Mutations in a minibinder designed against Paenibacillus thioredoxin

Target, thioredoxin from Paenibacillus: MKLPEWTEQELLRRPAVLSLDEHKEGPRYVLLVTPLCGTCQAARRMLEIVAVMDPGLRLGLADINLCRELAGAWRIESVPCLVETRGGRVLRKRYRMEGVPALREWISAGGSP

Starting binder: PNKETRKVIREGLEALANAVENPKKVDVKEFKSYKKKLEKELKKLSPKDKRLKRIAKRLIELLEEFIPMFEEAQKANQ

In silico complex, binder last:
Amino acid sequence: MKLPEWTEQELLRRPAVLSLDEHKEGPRYVLLVTPLCGTCQAARRMLEIVAVMDPGLRLGLADINLCRELAGAWRIESVPCLVETRGGRVLRKRYRMEGVPALREWISAGGSP
Amino acid sequence: PNKETRKVIREGLEALANAVENPKKVDVKEFKSYKKKLEKELKKLSPKDKRLKRIAKRLIELLEEFIPMFEEAQKANQ
Repeated sequence: MKLPEWTEQELLRRPAVLSLDEHKEGPRYVLLVTPLCGTCQAARRMLEIVAVMDPGLRLGLADINLCRELAGAWRIESVPCLVETRGGRVLRKRYRMEGVPALREWISAGGSP
Repeated sequence: PNKETRKVIREGLEALANAVENPKKVDVKEFKSYKKKLEKELKKLSPKDKRLKRIAKRLIELLEEFIPMFEEAQKANQ
């Protein structure tokens, strides 16, 4: 099963500040990519492995070309970019994928309350 | 319970993680072997092992995607 693709609207949505359910579910991790980008394809493959290793993670993809407002609001400088996000806000960004163990470690370090 | 299935899944995932870091040194036969082992293990799982079956199926899907990719990369180096 491939990673879900998320829209700009889904990623920028800011639910009510008092939503306990979003706070308890942890952040989402979205890989921002472009078509025909070799390093993006490599990053996607790494995250597909991570998704099987850690199936409870909220992982997805988004095409930055379809996310012009998001690119500006989240100050995305290049792709691939893995973004930890909650409630439409950026918590952390990562541009260097390096490998599956490094990605898992980076993800594990975030997501704390 | 299901120790062999979990071992094959763990080893297959670790091998894939290493392969994506070093694609030029991939042994495609190893991944074909992992896929065969997973298919055998999947047939042994009972209907109530839903989570483990889902993980095994997802790993088989990854192997089906990655094996042709690795084969193409090795052709380009010859």

All structures and binding outcomes described here were computed, and none was measured.

In trial 1, the L13→I variant was predicted to be far less able to bind the target. L13, in the binder's first helix, had rested against target V52 and M53, whereas the variant could not be placed reliably on the target. Isoleucine is as hydrophobic as leucine but branches nearer the backbone, so shape probably mattered here. The starting binder remained the template, the design on which the next mutation was made.

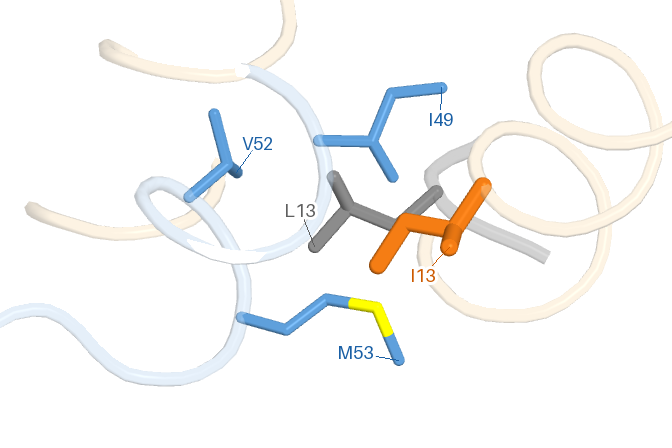
Binder L13→I beside target I49, V52 and M53, with the old side chain in gray, the new one in orange and target residues in blue. Here and below, any dashes link polar atoms that lie close in one sampled model; the text follows the consensus of the predictions, so the two can differ.

In trial 2, L16→I yielded a binder predicted to grip the target much less firmly than the template, and it was dropped. L16, one turn further along the first helix, had contacted target I49. With isoleucine, the binding position became uncertain. Moving the branch may have spoiled the fit against I49 or strained the helix.

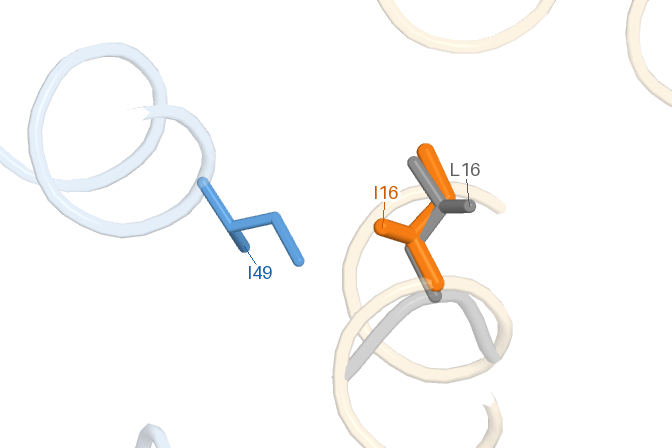
Binder L16→I beside target I49, with the variant overlaid on the earlier design's pose.

In trial 3, I55→A was expected to weaken the complex severely and was not kept. I55, in the binder's third helix, had only grazed target V52, yet the alanine variant had no dependable binding geometry. So slight a contact hardly explained the loss, and the side chain may also have supported the binder's own fold.

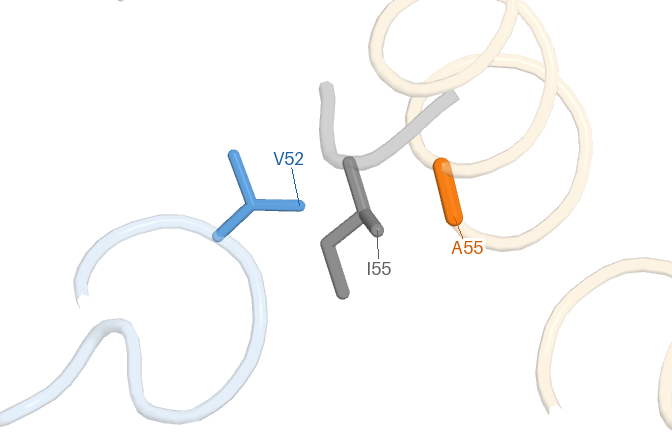
Binder I55→A beside target V52.

In trial 4, the binder with L59→A was predicted to bind more avidly than the template. L59, in the third helix, had made no persistent contact with the target, while A59 brushed target V52. The smaller side chain may have let the helix settle more comfortably against the target, since the new contact itself was marginal. This variant became the template.

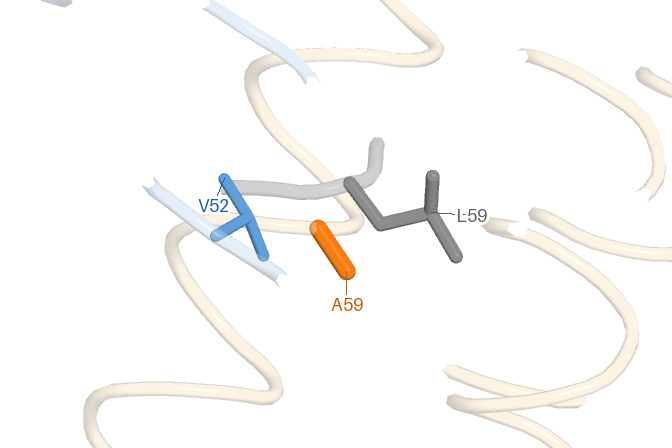
Binder L59→A beside target V52.

In trial 5, the computed verdict on A17→I was strongly unfavorable, and alanine was retained. A17, in the binder's first helix, had sat against target V100, but no credible complex emerged with isoleucine. A surface close enough for a methyl group to reach probably left little room for a larger, branched side chain.

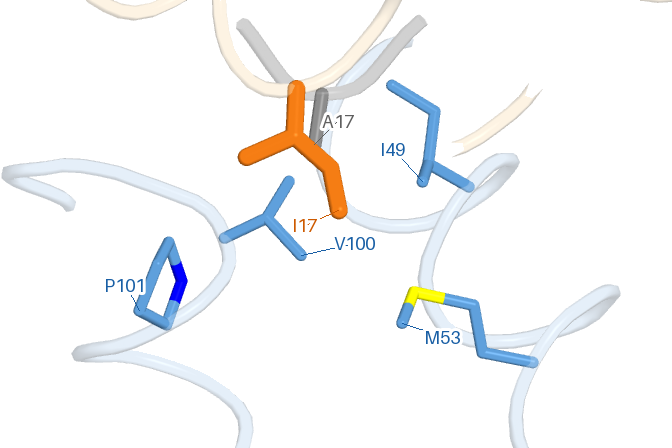
Binder A17→I beside target I49, M53, V100 and P101.

In trial 6, following F66→W, the modelled complex showed essentially unchanged binding. Like F66, the tryptophan in the third helix lay against target R45 and I49, and it added a hydrogen bond to target E48, as an indole NH can. Binder V20, however, lost its contact with I49. The gain and loss may have offset each other, and the template kept F66.

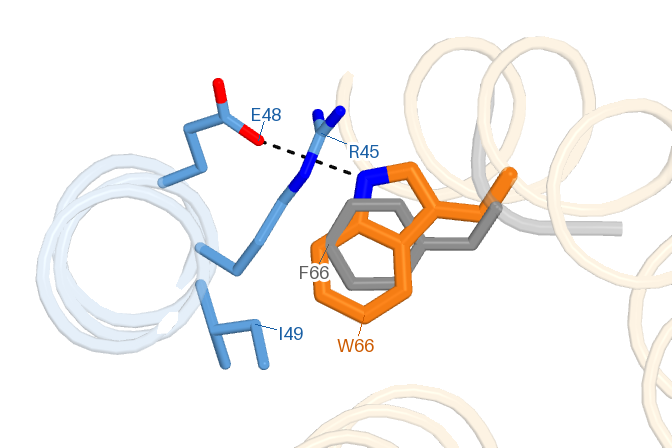
Binder F66→W beside target R45, E48 and I49.

In trial 7, the L62→R variant was predicted to bind far more poorly and was discarded. In the template, L62 of the third helix nestled against target E48, I49 and V52. Arginine might in principle have paired with E48, but the variant found no well-defined position on the target. A long, charged side chain presumably suited I49 and V52 poorly.

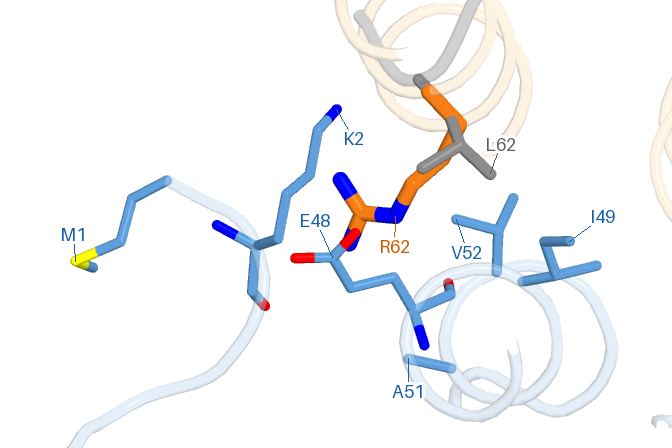
Binder L62→R near target E48, I49 and V52, with the variant overlaid on the earlier design's pose.

In trial 8, L13→I, now made alongside A59, yielded a binder with a much weaker predicted grip than the template. The leucine's contacts with target V52 and M53 again gave way to an uncertain placement. The change at binder position 59 had evidently not made isoleucine tolerable, and L13 stayed.

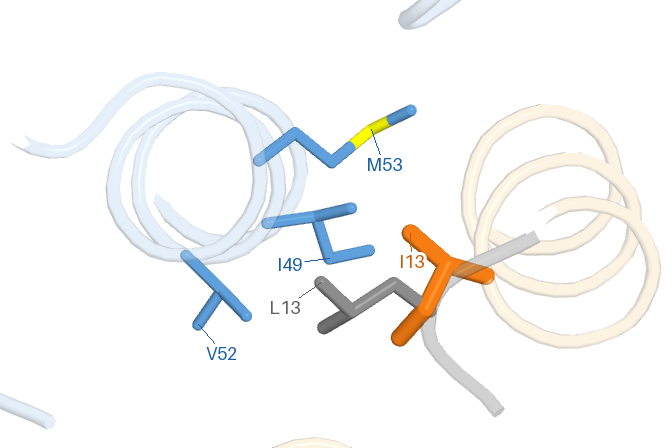
Binder L13→I beside target I49, V52 and M53.

In trial 9, L62→W was expected to weaken the complex greatly and was set aside. No reliable arrangement replaced the leucine's contacts with target E48, I49 and V52. Tryptophan offers ample nonpolar surface, but its rigid double ring was probably too large for this site.

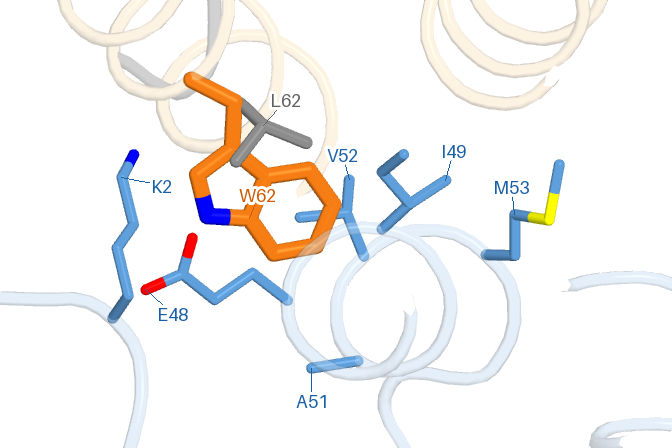
Binder L62→W near target E48, I49, V52 and M53, with the variant overlaid on the earlier design's pose.

In trial 10, the binder with L62→V was predicted to bind far less avidly than the template, which was retained. Its placement on the target was unresolved. Valine preserved the aliphatic character but, being shorter, may not have spanned target E48, I49 and V52 as leucine had. It is also less favorable in helices.

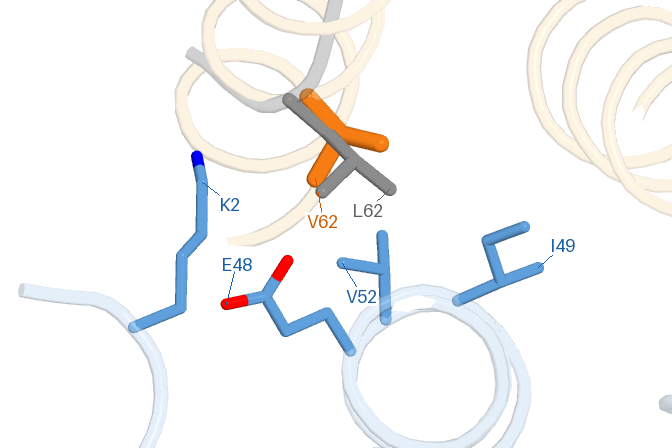
Binder L62→V beside target K2, E48, I49 and V52.

In trial 11, the computed verdict on L62→S was highly unfavorable, and the mutation was dropped. No trustworthy complex was obtained. Small and polar, serine would probably have left bare the nonpolar surface of target I49 and V52 that leucine had covered.

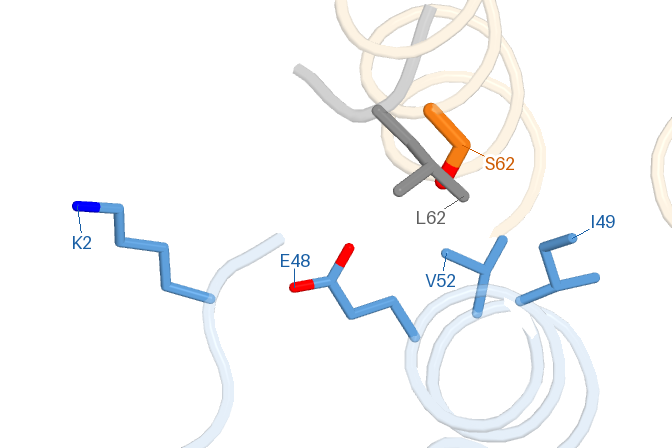
Binder L62→S beside target K2, E48, I49 and V52.

In trial 12, following L62→F, the modelled complex showed severely impaired binding, so leucine stayed. The variant could not be positioned with any certainty. A flat ring apparently could not reproduce leucine's fit against target E48, I49 and V52. Together with tryptophan and valine, this suggested that hydrophobicity alone was insufficient.

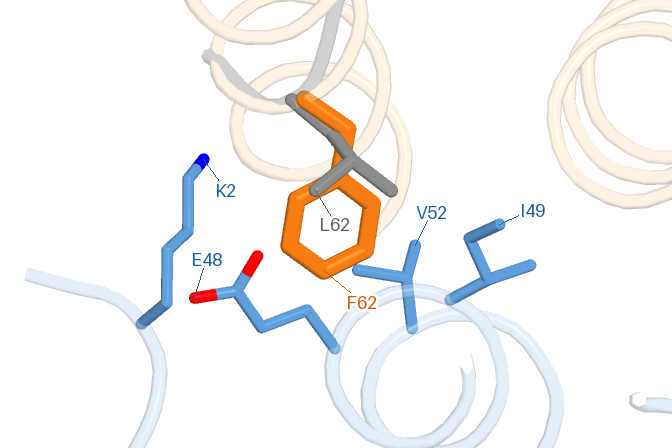
Binder L62→F near target E48, I49 and V52, with the variant overlaid on the earlier design's pose.

In trial 13, the L13→K variant was predicted to be much less able to bind and was not carried forward. Where leucine had met target V52 and M53, lysine gave no settled binding mode. Burying its charge there would be costly, although the isoleucine result implied that the site depended on shape as well.

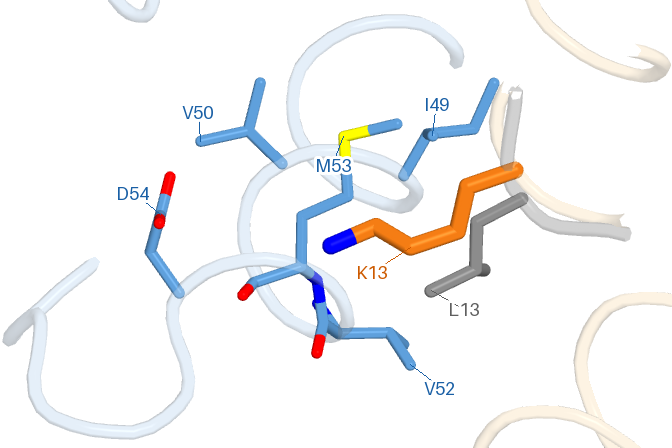
Binder L13→K near target I49, V52, M53 and D54, with the variant overlaid on the earlier design's pose.

In trial 14, L62→N yielded a binder expected to hold the target far less firmly, and the template stood. The geometry of the complex became doubtful. Asparagine branches at the same point as leucine, but its polar amide was probably a poor partner for target I49 and V52.

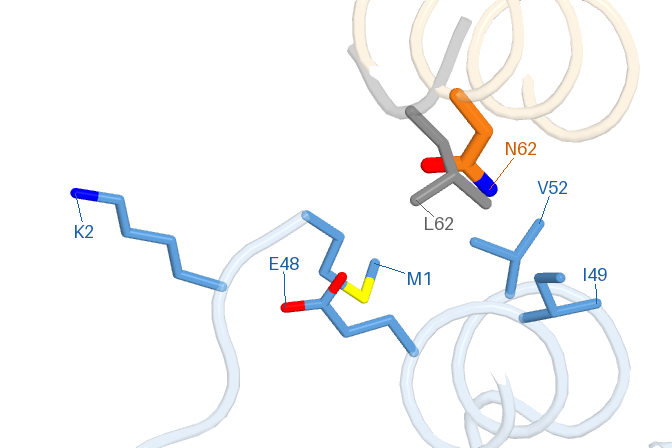
Binder L62→N beside target E48, I49 and V52.

In trial 15, L62→K was expected to weaken the complex sharply and was discarded. As with arginine, the variant had no dependable placement, so no salt bridge to target E48 could be established. A positive charge seemed unable to compensate for the loss of leucine's compact nonpolar end.

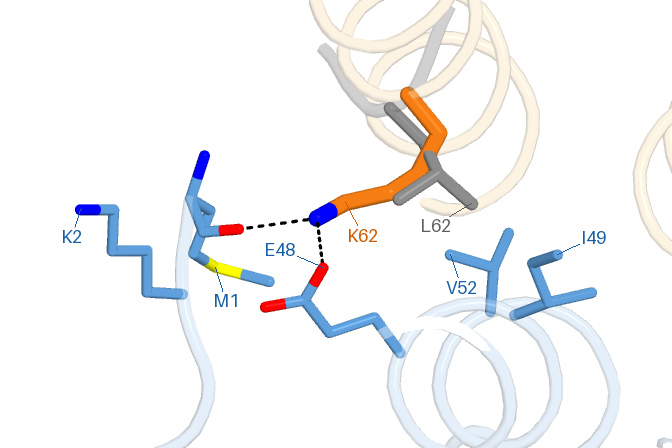
Binder L62→K beside target E48, I49 and V52.

In trial 16, the binder with L62→Q was predicted to bind much less avidly than the template and was not kept. Its position on the target was again ill-defined. Glutamine is uncharged and reaches further than asparagine, but the site formed by target E48, I49 and V52 appeared to need both leucine's shape and its nonpolar character.

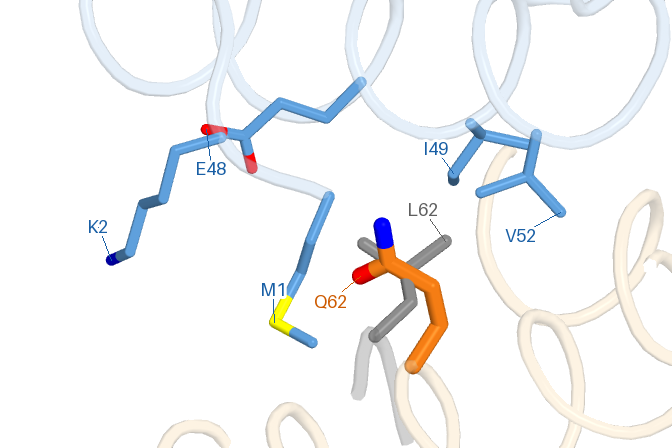
Binder L62→Q beside target E48, I49 and V52.

In trial 17, the computed verdict on F70→Y was favorable. Neither residue at this third-helix position made lasting contact with the target, and the differences appeared elsewhere. Binder E65 gained a salt bridge with target R45, while binder V20 exchanged its contact with target I49 for one with A42. The added hydroxyl may have acted indirectly by adjusting how the helices sat, though the contacts did not show how. The variant, carrying A59 and Y70, became the template.

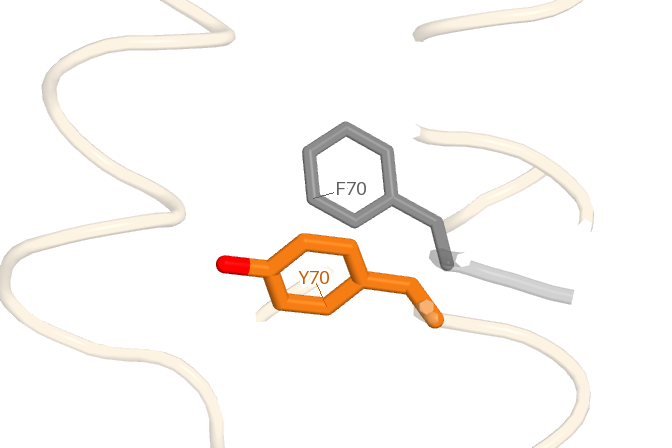
Binder F70→Y, with no target residue close enough to be drawn.

In trial 18, following I55→T, the modelled complex showed about the same binding, and the template kept isoleucine. I55 had lightly touched target V52 and P55, and threonine retained only the light contact with V52. Threonine shares isoleucine's branch next to the backbone, which alanine lacks. That feature may have mattered more than hydrophobicity, although alanine had been tested on an earlier template.

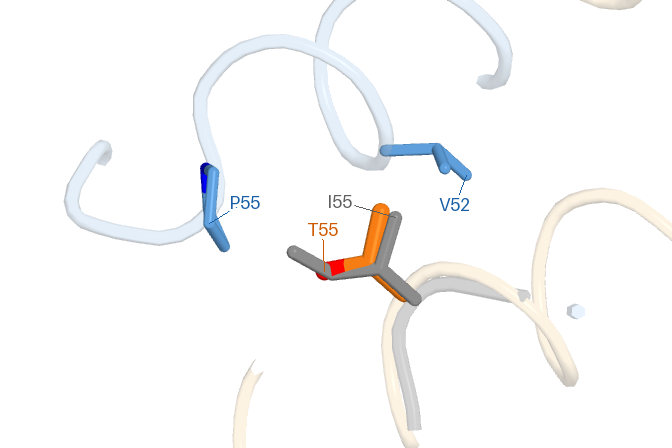
Binder I55→T beside target V52 and P55.

In trial 19, the G12→A variant was predicted to bind about as well as the template and was not adopted. Neither glycine nor alanine at this first-helix position engaged the target consistently. Alanine generally stabilizes helices relative to glycine, but any such benefit was not apparent in the computed binding.

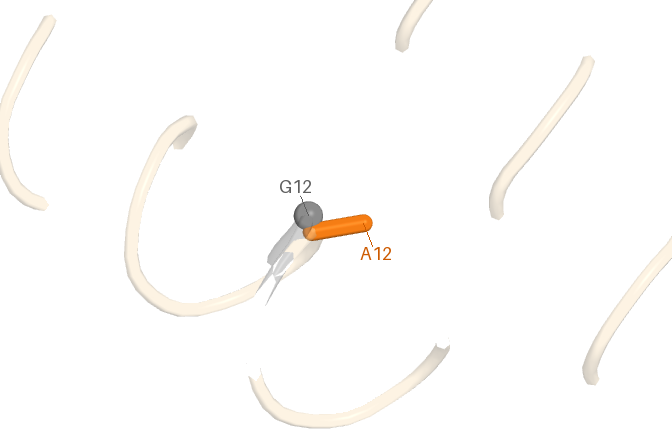
Binder G12→A, with no target residue close enough to be drawn.

The best design was that of trial 17, combining L59→A and F70→Y. It was predicted to bind far better than the starting binder, and its interface was modelled with confidence.

Final binder: PNKETRKVIREGLEALANAVENPKKVDVKEFKSYKKKLEKELKKLSPKDKRLKRIAKRAIELLEEFIPMYEEAQKANQ

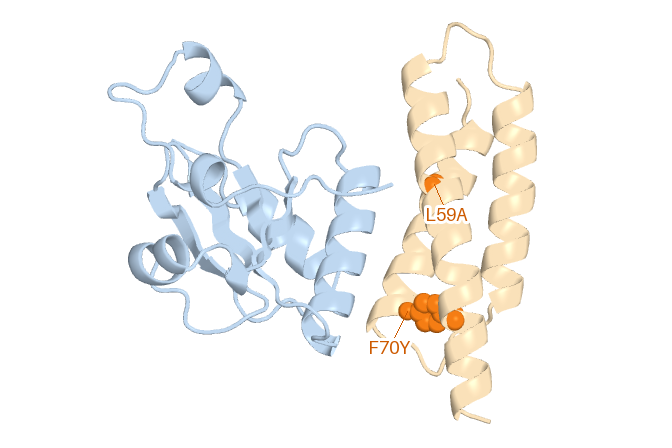
The final complex, with the target in pale blue, the binder in pale orange and the side chains that differ from the start as orange spheres.

Overall, the predictions favored a binder whose first and third helices fitted closely over the target's helical patch of I49, V52 and M53. They favored leucine at binder position 13 against V52 and M53, at 16 against I49, and at 62 against E48, I49 and V52. Alanine was preferred to isoleucine at binder position 17, facing target V100, and either phenylalanine or tryptophan served at 66, over target R45 and I49. In the final model, binder V20 also met target A42 and M46, binder R58 lay against target M1 and V52, and binder E61 and E65 formed hydrogen bonds to the backbone of M1. E65 paired with target R45 despite lying near the like-charged E48. These supporting positions were not themselves mutated.

The predicted gains came from residues with little or no direct target contact, alanine at binder position 59 and tyrosine at 70, while isoleucine and threonine both served at 55. The predictions argued against trimming position 55 to alanine, adding bulk at 17, substituting even isoleucine at 13 or 16, placing lysine at 13, and replacing L62 with shorter, aromatic, polar or positively charged side chains.